The target was a halobacterial output domain-containing protein from Halobacteria, possibly a single domain of it. Its site lay mostly on beta strands, with exposed hydrophobic side chains among many acidic ones.

Target sequence: MTTDETPVHHGTLPEPTNLRDTLERAGIEHLDVDEERIVVIYQQAILMVTATDGQVTATQELEIELWEAAPHSTASDPESVLTSFTDELAAATGTPR

Starting antibody Fv, numbered sequentially along each chain: VH: EVQLLESGGGLVQPGGSLRLSCAASGFTSDSPFMAWVRQAPGKGLEWVSLLLSPINFKYYADSVKGRFTISRDNSKNTLFLQMNRLRVEDTAVYFCVRSTGGFSMIFDLWGRGTLVTVSS VL: DIQMTQSPSTLSASVGDRVTMTCRASQTVRRWLAWYQQKPGKAPKLLIYQASNLYSGIPSRFSGSGSGTEFTLTISSLQPDDVATYYCQQYRRYFTFGLGTKVEIK

Co-folded model of the target and the binder:
């Protein structure tokens, strides 16, 4: 059952988090999709971020999936884009008020 | 009441071009997802192109990539599909579709369709 | 792409019958599945979203169930107005449609 699969990254946040507010604080371009999902534009790639344990306004468990690689990208390692995004998101979540 | 109206279909020879338009009548939507879906005679539905409107990101089915271009006129809220190097296999009714409310990627607003026939 | 397989291709039933059709995804789409009805010469119409939620204005004889890779659309009592082709569509990753199930009155 193996296909050409898009990489998926699983993340756990330290506490329930409002993803939209966190993305705003991080200055990351995004578009609300539905109660559980936000489309993110990151390094010219399109990522789908899914709250797997709740809604985007209060979630600790995330699934981050590459929908579209950056155009003209020489990076053939989608995992590095997902890791960089995850690190940046975690930093924004831990930012002191 | 909002309606989508496609225009620009017709008969064209292989290798030709057509430009489809989709205008919203009475439209006040800020839909984030706009798309073209086609249906060849007697066949099922096939997605063609997607525009993520706020970020102007454009995505295409492999069968049309490099030949078709989706675009939008923000001043009129009109969606376009420029179709170049048309092939017989592109013969279909073309639907303009939009997702309204919070239900992206599902299409609750459909135009009536416009027929494109590619034939020698 | 996530492939959607619908069965049966054609279904004949009598008015009043309970009608069931299935849609299978090549990989999990969780609950991000929609059903559409299309009558000849018309645009498709949204019936069901999120696998089981009835869209506004759709008769309650339509219902959907399932999650993951297997989904079912049911018409509890077939009416003449329900003669149509029914398409499933996943929207977990972009979107793709099944090939449709054509429902006829015998």
């Amino acid at each position: 059952m193996t296909t050409d699969e898009t990489p998926v990254h699983h993340g756990t946040l330290p506490e329930p988090t409002n993803l939209r507010d966190t993305l705003e604080r991080a200055g990351i371009e995004h578009l609300d999709v539905d109660e559980e999902r936000i489309v993110v534009i990151y390094q010219q790639a399109i990522l789908m971020v899914t709250a797997t344990d709740g809604q985007v306004t209060a979630t600790q468990e995330l699934e981050i999936e590459l929908w579209e690689a950056a155009p003209h990208s020489t990076a053939s390692d989608p995992e590095s884009v997902l890791t960089s995004f995850t690190d940046e998101l975690a930093a924004a979540t831990g930012t002191p008020r | 009441e909002v309606q989508l109206l496609e225009s620009g279909g017709g008969l064209v020879q292989p290798g030709g071009s057509l430009r489809l338009s989709c205008a919203a009548s009475g439209f006040t939507s800020d839909s984030p997802f706009m798309a073209w879906v086609r249906q060849a005679p007697g066949k099922g539905l096939e997605w063609v192109s997607l525009l993520l409107s706020p970020i102007n990101f454009k995505y295409y089915a492999d069968s049309v990539k490099g030949r078709f271009t989706i675009s939008r006129d923000n001043s009129k809220n009109t969606l376009f599909l420029q179709m170049n190097r048309l092939r017989v296999e592109d013969t279909a009714v073309y639907f303009c579709v939009r997702s309204t409310g919070g239900f992206s990627m599902i299409f609750d607003l459909w135009g009536r369709g416009t027929l494109v026939t590619v034939s020698s | 792409d996530i492939q959607m397989t619908q069965s049966p291709s054609t279904l004949s039933a009598s008015v009043g019958d309970r009608v069931t059709m299935t849609c299978r995804a090549s990989q999990t789409v969780r609950r991000w599945l929609a059903w559409y009805q299309q009558k000849p010469g018309k645009a498709p119409k949204l019936l069901i979203y999120q696998a089981s939620n009835l869209y506004s204005g759709i008769p309650s004889r339509f219902s959907g169930s399932g999650s993951g890779t297997e989904f079912t659309l049911t018409i509890s009592s077939l009416q003449p107005d329900d003669v149509a082709t029914y398409y499933c569509q996943q929207y977990r990753r972009y979107f793709t449609f099944g090939l449709g199930t054509k429902v006829e009155i015998k």

All structures and outcomes here came from computation, and none from experiment. In the starting model, the heavy chain covered target Leu31, Val33, Ile41 and Ile46, the light chain engaged target Arg37, Glu63 and Glu65, and both touched target Trp67.

Carrying light-chain Arg30Tyr and Tyr94Phe, the first design was predicted to bind worse than the starting sequence, which remained the parent. Light-chain Tyr30 replaced a salt bridge to target Glu63 with a hydrogen bond and packing. Light-chain Phe94 still lay against target Trp67 but, lacking a hydroxyl, lost the hydrogen bonds to that residue's backbone and to target Glu68.

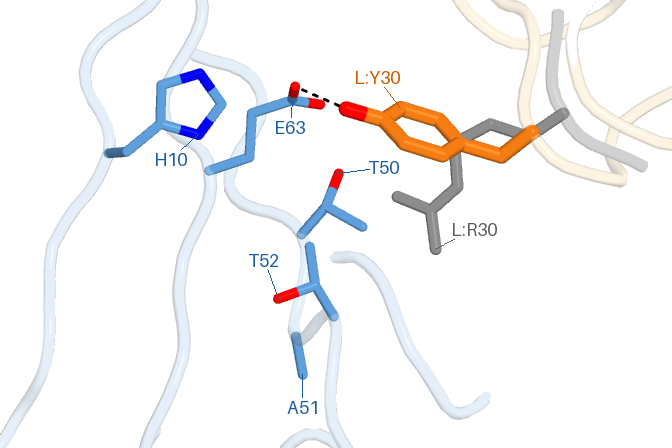
Light-chain Arg30Tyr is shown with the old side chain gray, the new one orange, and target residues, including Thr52 and Glu63, blue. Each close-up shows one of several predicted models, with close polar atoms joined by dashes; the discussion ignores those that don't recur across predictions.

Heavy-chain Ser31Ile and Met105Leu with light-chain Trp32Phe and Arg92Lys were expected to raise affinity, and this design became the parent sequence. Heavy-chain position 31 made no lasting contact either way, and heavy-chain Leu105 stayed on target Trp67. Light-chain Phe32 still rested on target Arg37 and Thr50, while light-chain Lys92 preserved the salt bridges to target Glu63 and Glu65. These unchanged contacts did not explain the gain.

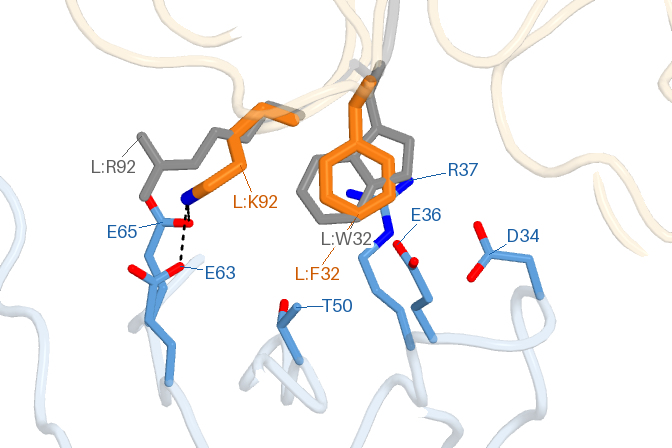
Light-chain Arg92Lys and Trp32Phe are shown with target Arg37, Thr50, Glu63 and Glu65.

For heavy-chain Phe57His, Ser104Asn and Leu105Val with light-chain Arg93Asp, the prediction was much weaker affinity. The binder could not be placed reliably. Light-chain Arg93 had paired with target Glu65, which aspartate would probably repel, and the smaller heavy-chain residues at 57 and 105 may have covered target Ile46 and Trp67 less well.

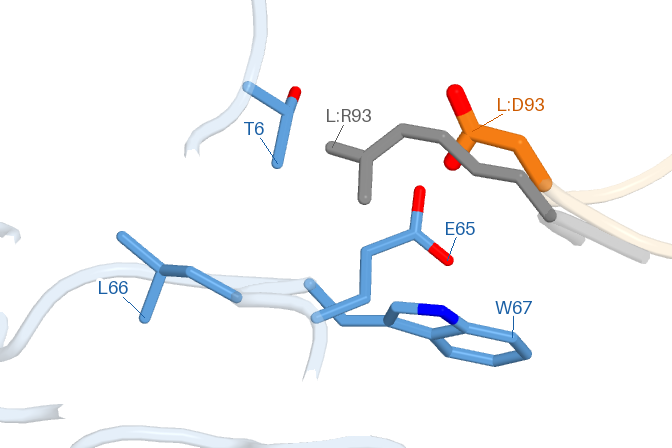
Light-chain Arg93Asp is overlaid on the parent's pose, beside target Thr6, Glu65 and Trp67.

The combination of heavy-chain Phe33Trp, Phe57Trp and Ser104Asn with light-chain Phe32Tyr was about neutral for predicted binding and was not kept. In the heavy chain, Trp33 shifted from target Leu31 and Val33 to Val39, Trp57 added contact with target Trp67 and a hydrogen bond to target Glu68, and Asn104 bonded backbone to backbone with target Val33. Light-chain Tyr32 gained a hydrogen bond to target Glu36. The extra bonds brought no net benefit.

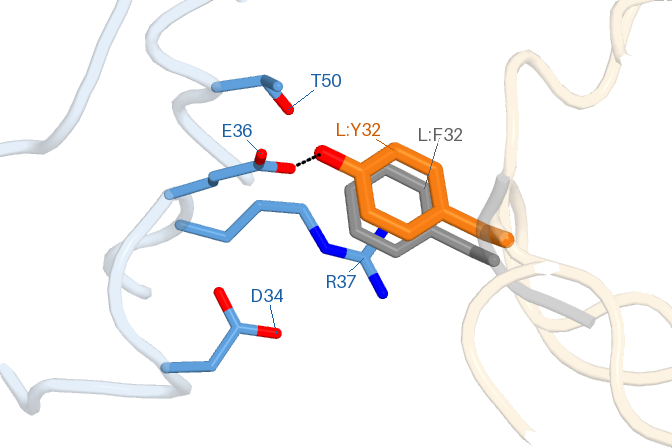
Light-chain Phe32Tyr is shown with target Glu36, Arg37 and Thr50.

With heavy-chain Ile55Met and Ser104Gly plus light-chain Arg93Lys and Tyr94Phe, the binder was predicted to bind worse than the parent sequence. Heavy-chain Met55 exchanged target Glu29 for His30 and Leu31, and heavy-chain Gly104 made a backbone hydrogen bond with target Val33. Light-chain Lys93, although still positive, lost the salt bridge to target Glu65. Both light-chain mutations also removed hydrogen bonds to the target backbone, at Leu66 and Trp67, which may have outweighed any gain.

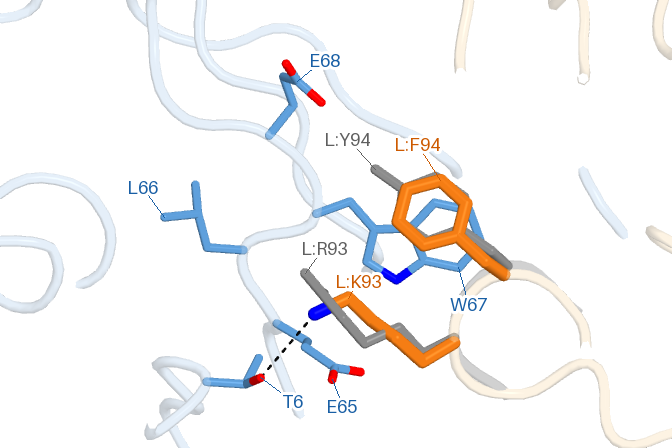
Light-chain Arg93Lys and Tyr94Phe are shown with target Glu65, Leu66 and Trp67.

Heavy-chain Pro54Ile and light-chain Arg30Glu were expected to lower affinity sharply. No dependable pose emerged. The proline had rested on target Leu31 and may have shaped CDR-H2. The arginine had touched target Thr52, and glutamate there would bring negative charge toward an already acidic surface.

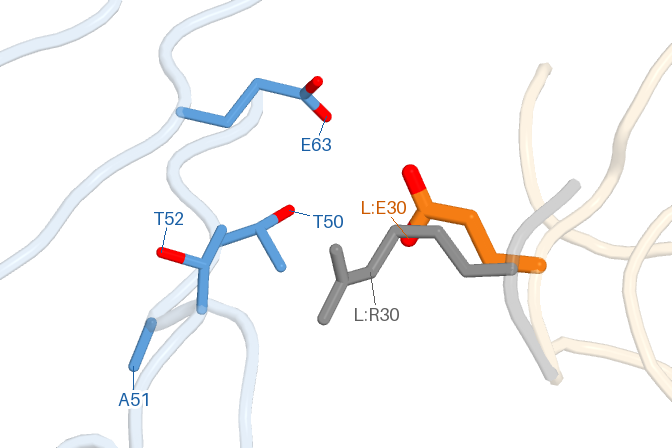
Light-chain Arg30Glu is shown near target Thr52 and Glu63.

For heavy-chain Ser104Gly with light-chain Phe32Tyr, predicted affinity improved, and both entered the parent sequence. Glycine traded serine's packing on target Val33 for a hydrogen bond between backbones. Tyrosine lost contact with target Thr50 but kept its ring on target Arg37 and hydrogen-bonded to target Glu36. Each mutation had appeared earlier without a net gain, perhaps masked by its companions.

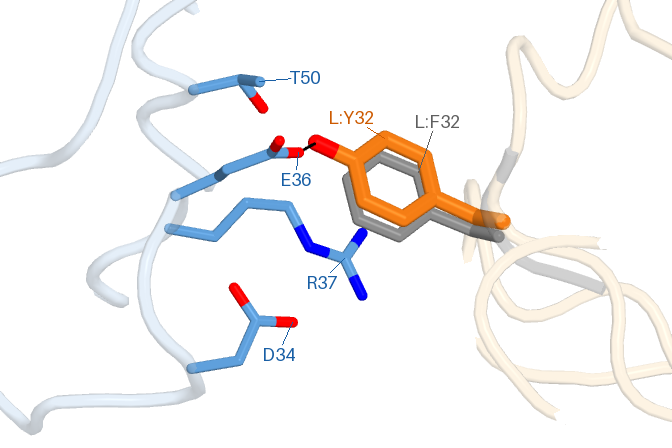
Light-chain Phe32Tyr is shown beside target Asp34, Glu36 and Arg37.

The set of heavy-chain Phe33His and Pro54Ala with light-chain Gln50Leu and Tyr94Trp badly hurt modelled binding. Heavy-chain His33 lost target Val33, and heavy-chain Ala54 only grazed target Leu31, thinning the hydrophobic cover. Light-chain Leu50 could not make glutamine's hydrogen bond to target Glu36. Light-chain Trp94 retained tyrosine's contacts with target Trp67, making it a less obvious cause.

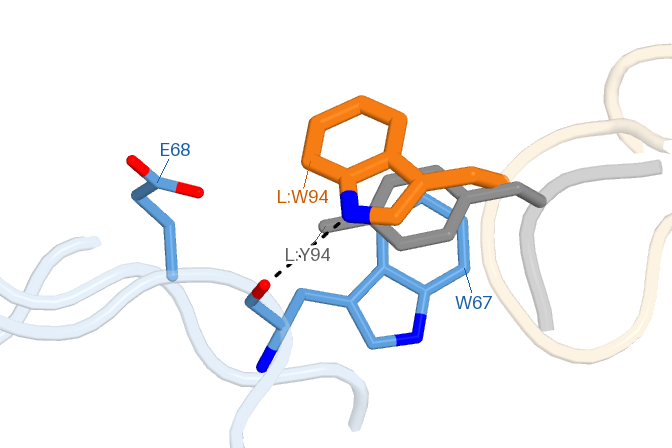
Light-chain Tyr94Trp is shown with target Trp67 and Glu68.

Carrying heavy-chain Ile55Leu and light-chain Tyr32Arg, Tyr91Phe and Arg93Asn, the binder was predicted to bind far worse than the parent sequence. Heavy-chain Leu55 lost target Glu29, while light-chain Phe91 kept its backbone bond to target Arg37. Light-chain Arg32 paired with target Glu36 but sat close to the positive target Arg37, and light-chain Asn93 gave up the salt bridge to target Glu65 and most of its packing. Repulsion and lost reach were both plausible causes.

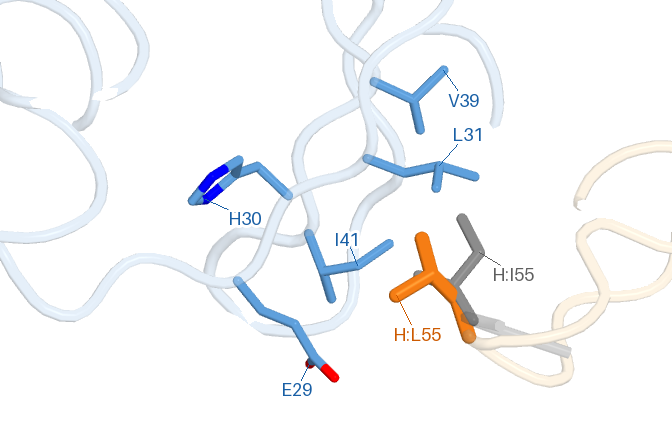
Heavy-chain Ile55Leu is shown with target Glu29, Leu31 and Ile41.

Heavy-chain Ile106Thr and light-chain Tyr32Phe were expected to lower affinity. Phenylalanine packed against target Arg37 and Thr50 but lost the hydrogen bond to target Glu36, which paired with light-chain Arg31 instead. Heavy-chain position 106 had no stable target contact before or after, though an indirect effect on CDR-H3 remained possible.

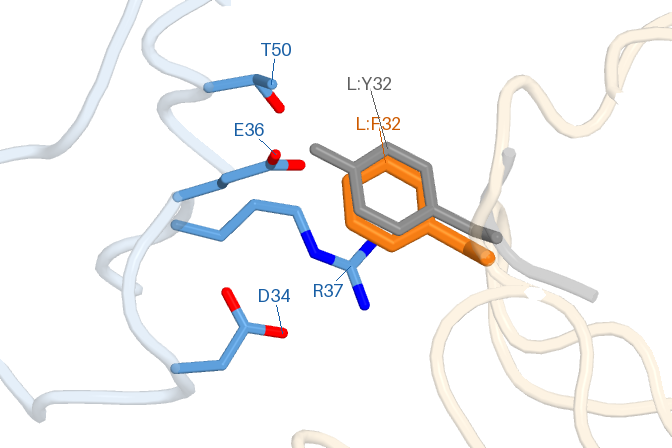
Light-chain Tyr32Phe is shown with target Glu36, Arg37 and Thr50.

For light-chain Arg30Tyr and Tyr91Asn, computed affinity stayed about the same, and the parent sequence was retained. Light-chain Tyr30 hydrogen-bonded to target Glu63, where arginine had merely brushed target Thr52, and light-chain Asn91 added a bond to target Arg37. Possibly offsetting these, light-chain Lys92 and Arg93 lost hydrogen bonds to target Arg37 and Leu66, respectively.

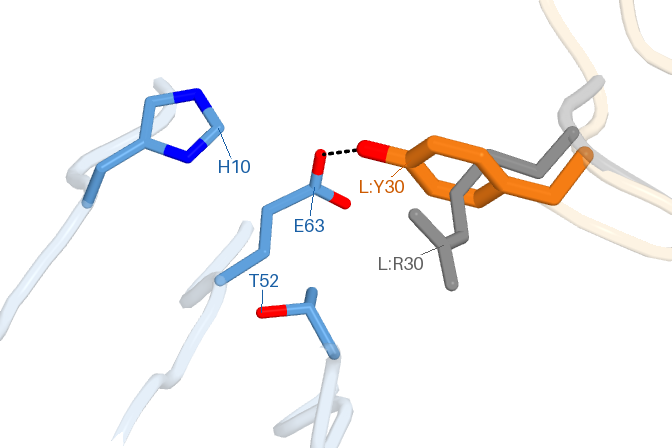
Light-chain Arg30Tyr is shown with target His10, Thr52 and Glu63.

The pairing of heavy-chain Phe33Leu with light-chain Arg30Tyr hurt predicted binding. Tyrosine met target Glu63 as in the preceding neutral design, but leucine lost phenylalanine's hold on target Leu31 and Val33. The missing aromatic ring was therefore the likelier cause.

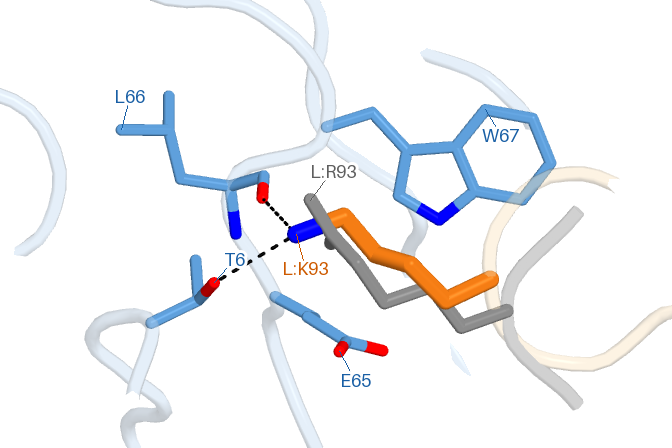
Light-chain Arg93Lys is shown with target Thr6, Glu65 and Trp67.

That pairing was tested just after a design carrying heavy-chain Phe33Asn, Phe57Ser and Gly102Thr with light-chain Arg93Lys, which was predicted to bind far worse than the same parent sequence and gave no reliable pose. Small polar side chains replaced two rings that had covered target Leu31, Val33 and Ile46, probably stripping away hydrophobic packing. Lysine may also have failed again to pair with target Glu65.

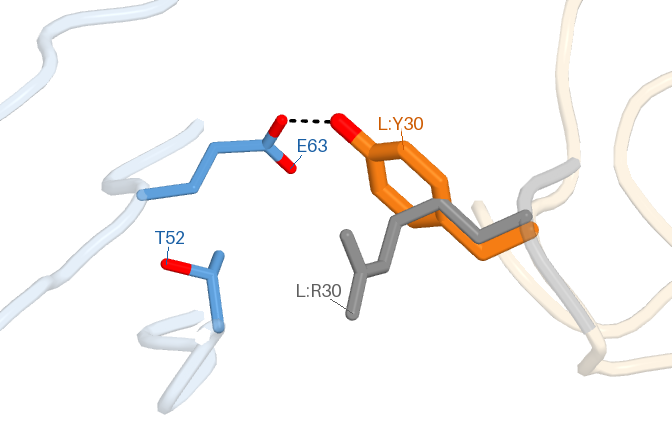
Light-chain Arg30Tyr, from the design with heavy-chain Phe33Leu, is shown with target Thr52 and Glu63.

Light-chain Arg30Tyr and Arg93Asn were expected to lower affinity. The binder adopted a different pose, with light-chain Tyr30 on target Glu24. Asparagine kept none of arginine's contacts with target Thr6, Glu65, Leu66 and Trp67, suggesting that the long, charged side chain had helped position the antibody.

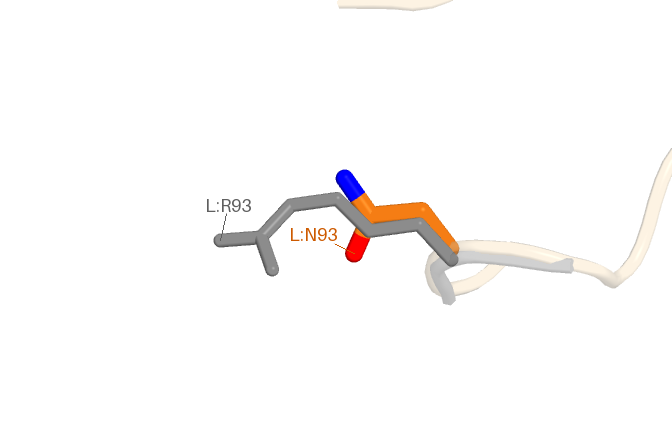
Light-chain Arg93Asn is shown with the parent overlaid on the new pose and no target residue near enough to draw.

For heavy-chain Gly102Arg with light-chain Tyr94Ser, predicted affinity improved, giving a new parent sequence. The arginine only grazed target Asp34, though its charge may have suited the acidic surface. Serine gave up tyrosine's contacts with target Trp67, which heavy-chain Tyr59 now touched, and light-chain Asp1 and Gln27 gained hydrogen bonds to target Thr3 and Asp4. The smaller residue may have let the interface resettle, but neither mutation was tested alone.

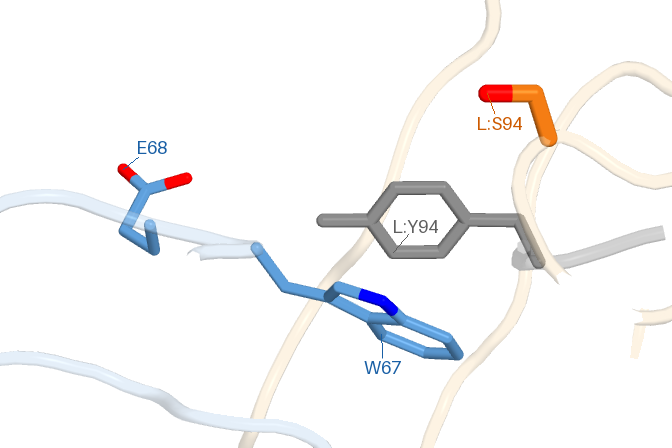
Light-chain Tyr94Ser is shown with target Trp67 and Glu68.

The light-chain Tyr91Asn and Ser94Phe mutations hurt modelled binding. Asparagine again added a hydrogen bond to target Arg37. Phenylalanine settled on target Trp67 while heavy-chain Phe57 and Tyr59 lost it, suggesting that the new ring displaced useful heavy-chain packing.

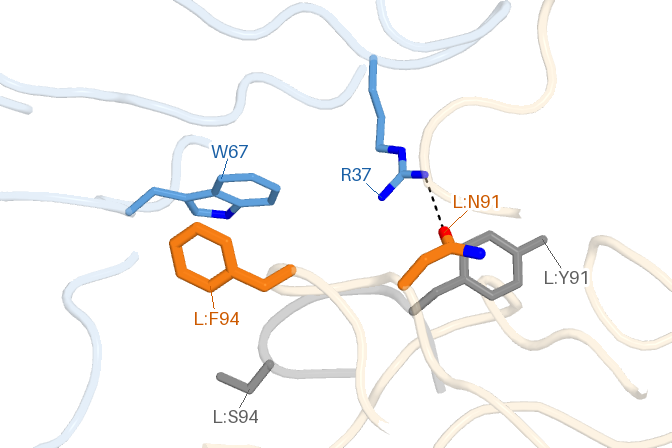
Light-chain Tyr91Asn and Ser94Phe are shown with target Arg37 and Trp67.

Carrying light-chain Tyr32Phe and Ser94Phe, the binder was predicted to bind far worse than the parent sequence. Light-chain Phe94 again took up target Trp67 as heavy-chain Phe57 left it. Hydrogen bonds from light-chain positions 32 and 1 to target Glu36 and Thr3 also disappeared, plausibly deepening the loss.

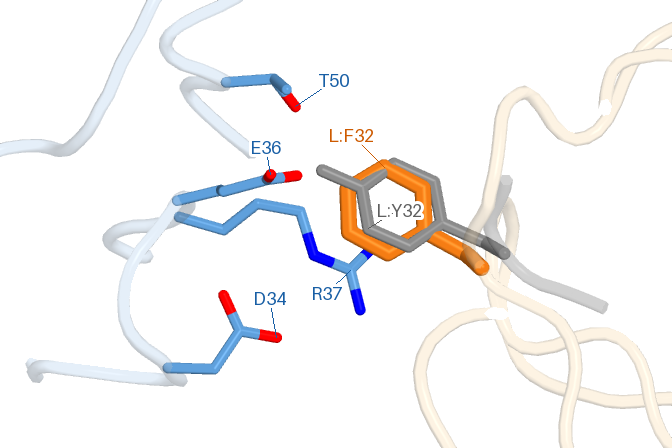
Light-chain Tyr32Phe is shown near target Glu36 and Arg37.

The best design carried heavy-chain Ser31Ile, Gly102Arg, Ser104Gly and Met105Leu with light-chain Trp32Tyr, Arg92Lys and Tyr94Ser. It had a confidently modelled interface and was predicted to bind far better than the start.

Its sequence was: VH: EVQLLESGGGLVQPGGSLRLSCAASGFTSDIPFMAWVRQAPGKGLEWVSLLLSPINFKYYADSVKGRFTISRDNSKNTLFLQMNRLRVEDTAVYFCVRSTGRFGLIFDLWGRGTLVTVSS VL: DIQMTQSPSTLSASVGDRVTMTCRASQTVRRYLAWYQQKPGKAPKLLIYQASNLYSGIPSRFSGSGSGTEFTLTISSLQPDDVATYYCQQYKRSFTFGLGTKVEIK

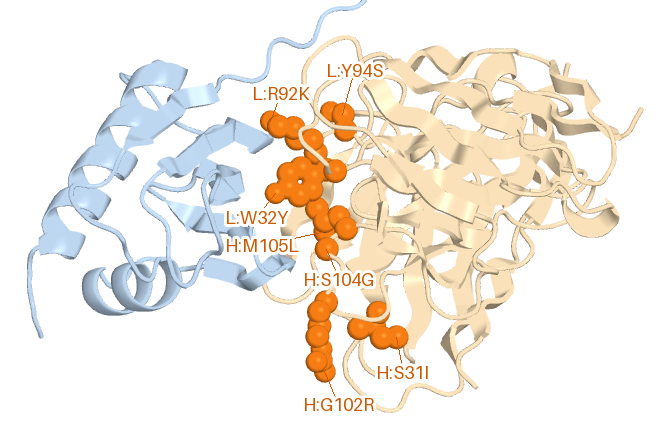
The final complex is shown with the target pale blue, the binder pale orange and the mutated side chains as orange spheres.

The predictions favored hydrophobic cover from the heavy chain and positive or hydrogen-bonding groups from the light chain, although every design changed several residues together. Heavy-chain Pro54, Ile55, Phe57 and Leu105 covered target Leu31, Val33, Ile41, Ile46 and Trp67, and large aromatic rings fared best at heavy-chain positions 33 and 57. In the light chain, the preferred residues were Tyr32 for target Glu36 and Arg37, a positive side chain at 92 for target Glu63 and Glu65, arginine specifically at 93, and a small serine at 94 alongside heavy-chain Arg102. The predictions argued against replacing heavy-chain Pro54 and, in the light chain, against acidic residues at 30 or 93, arginine at 32 and phenylalanine at 94.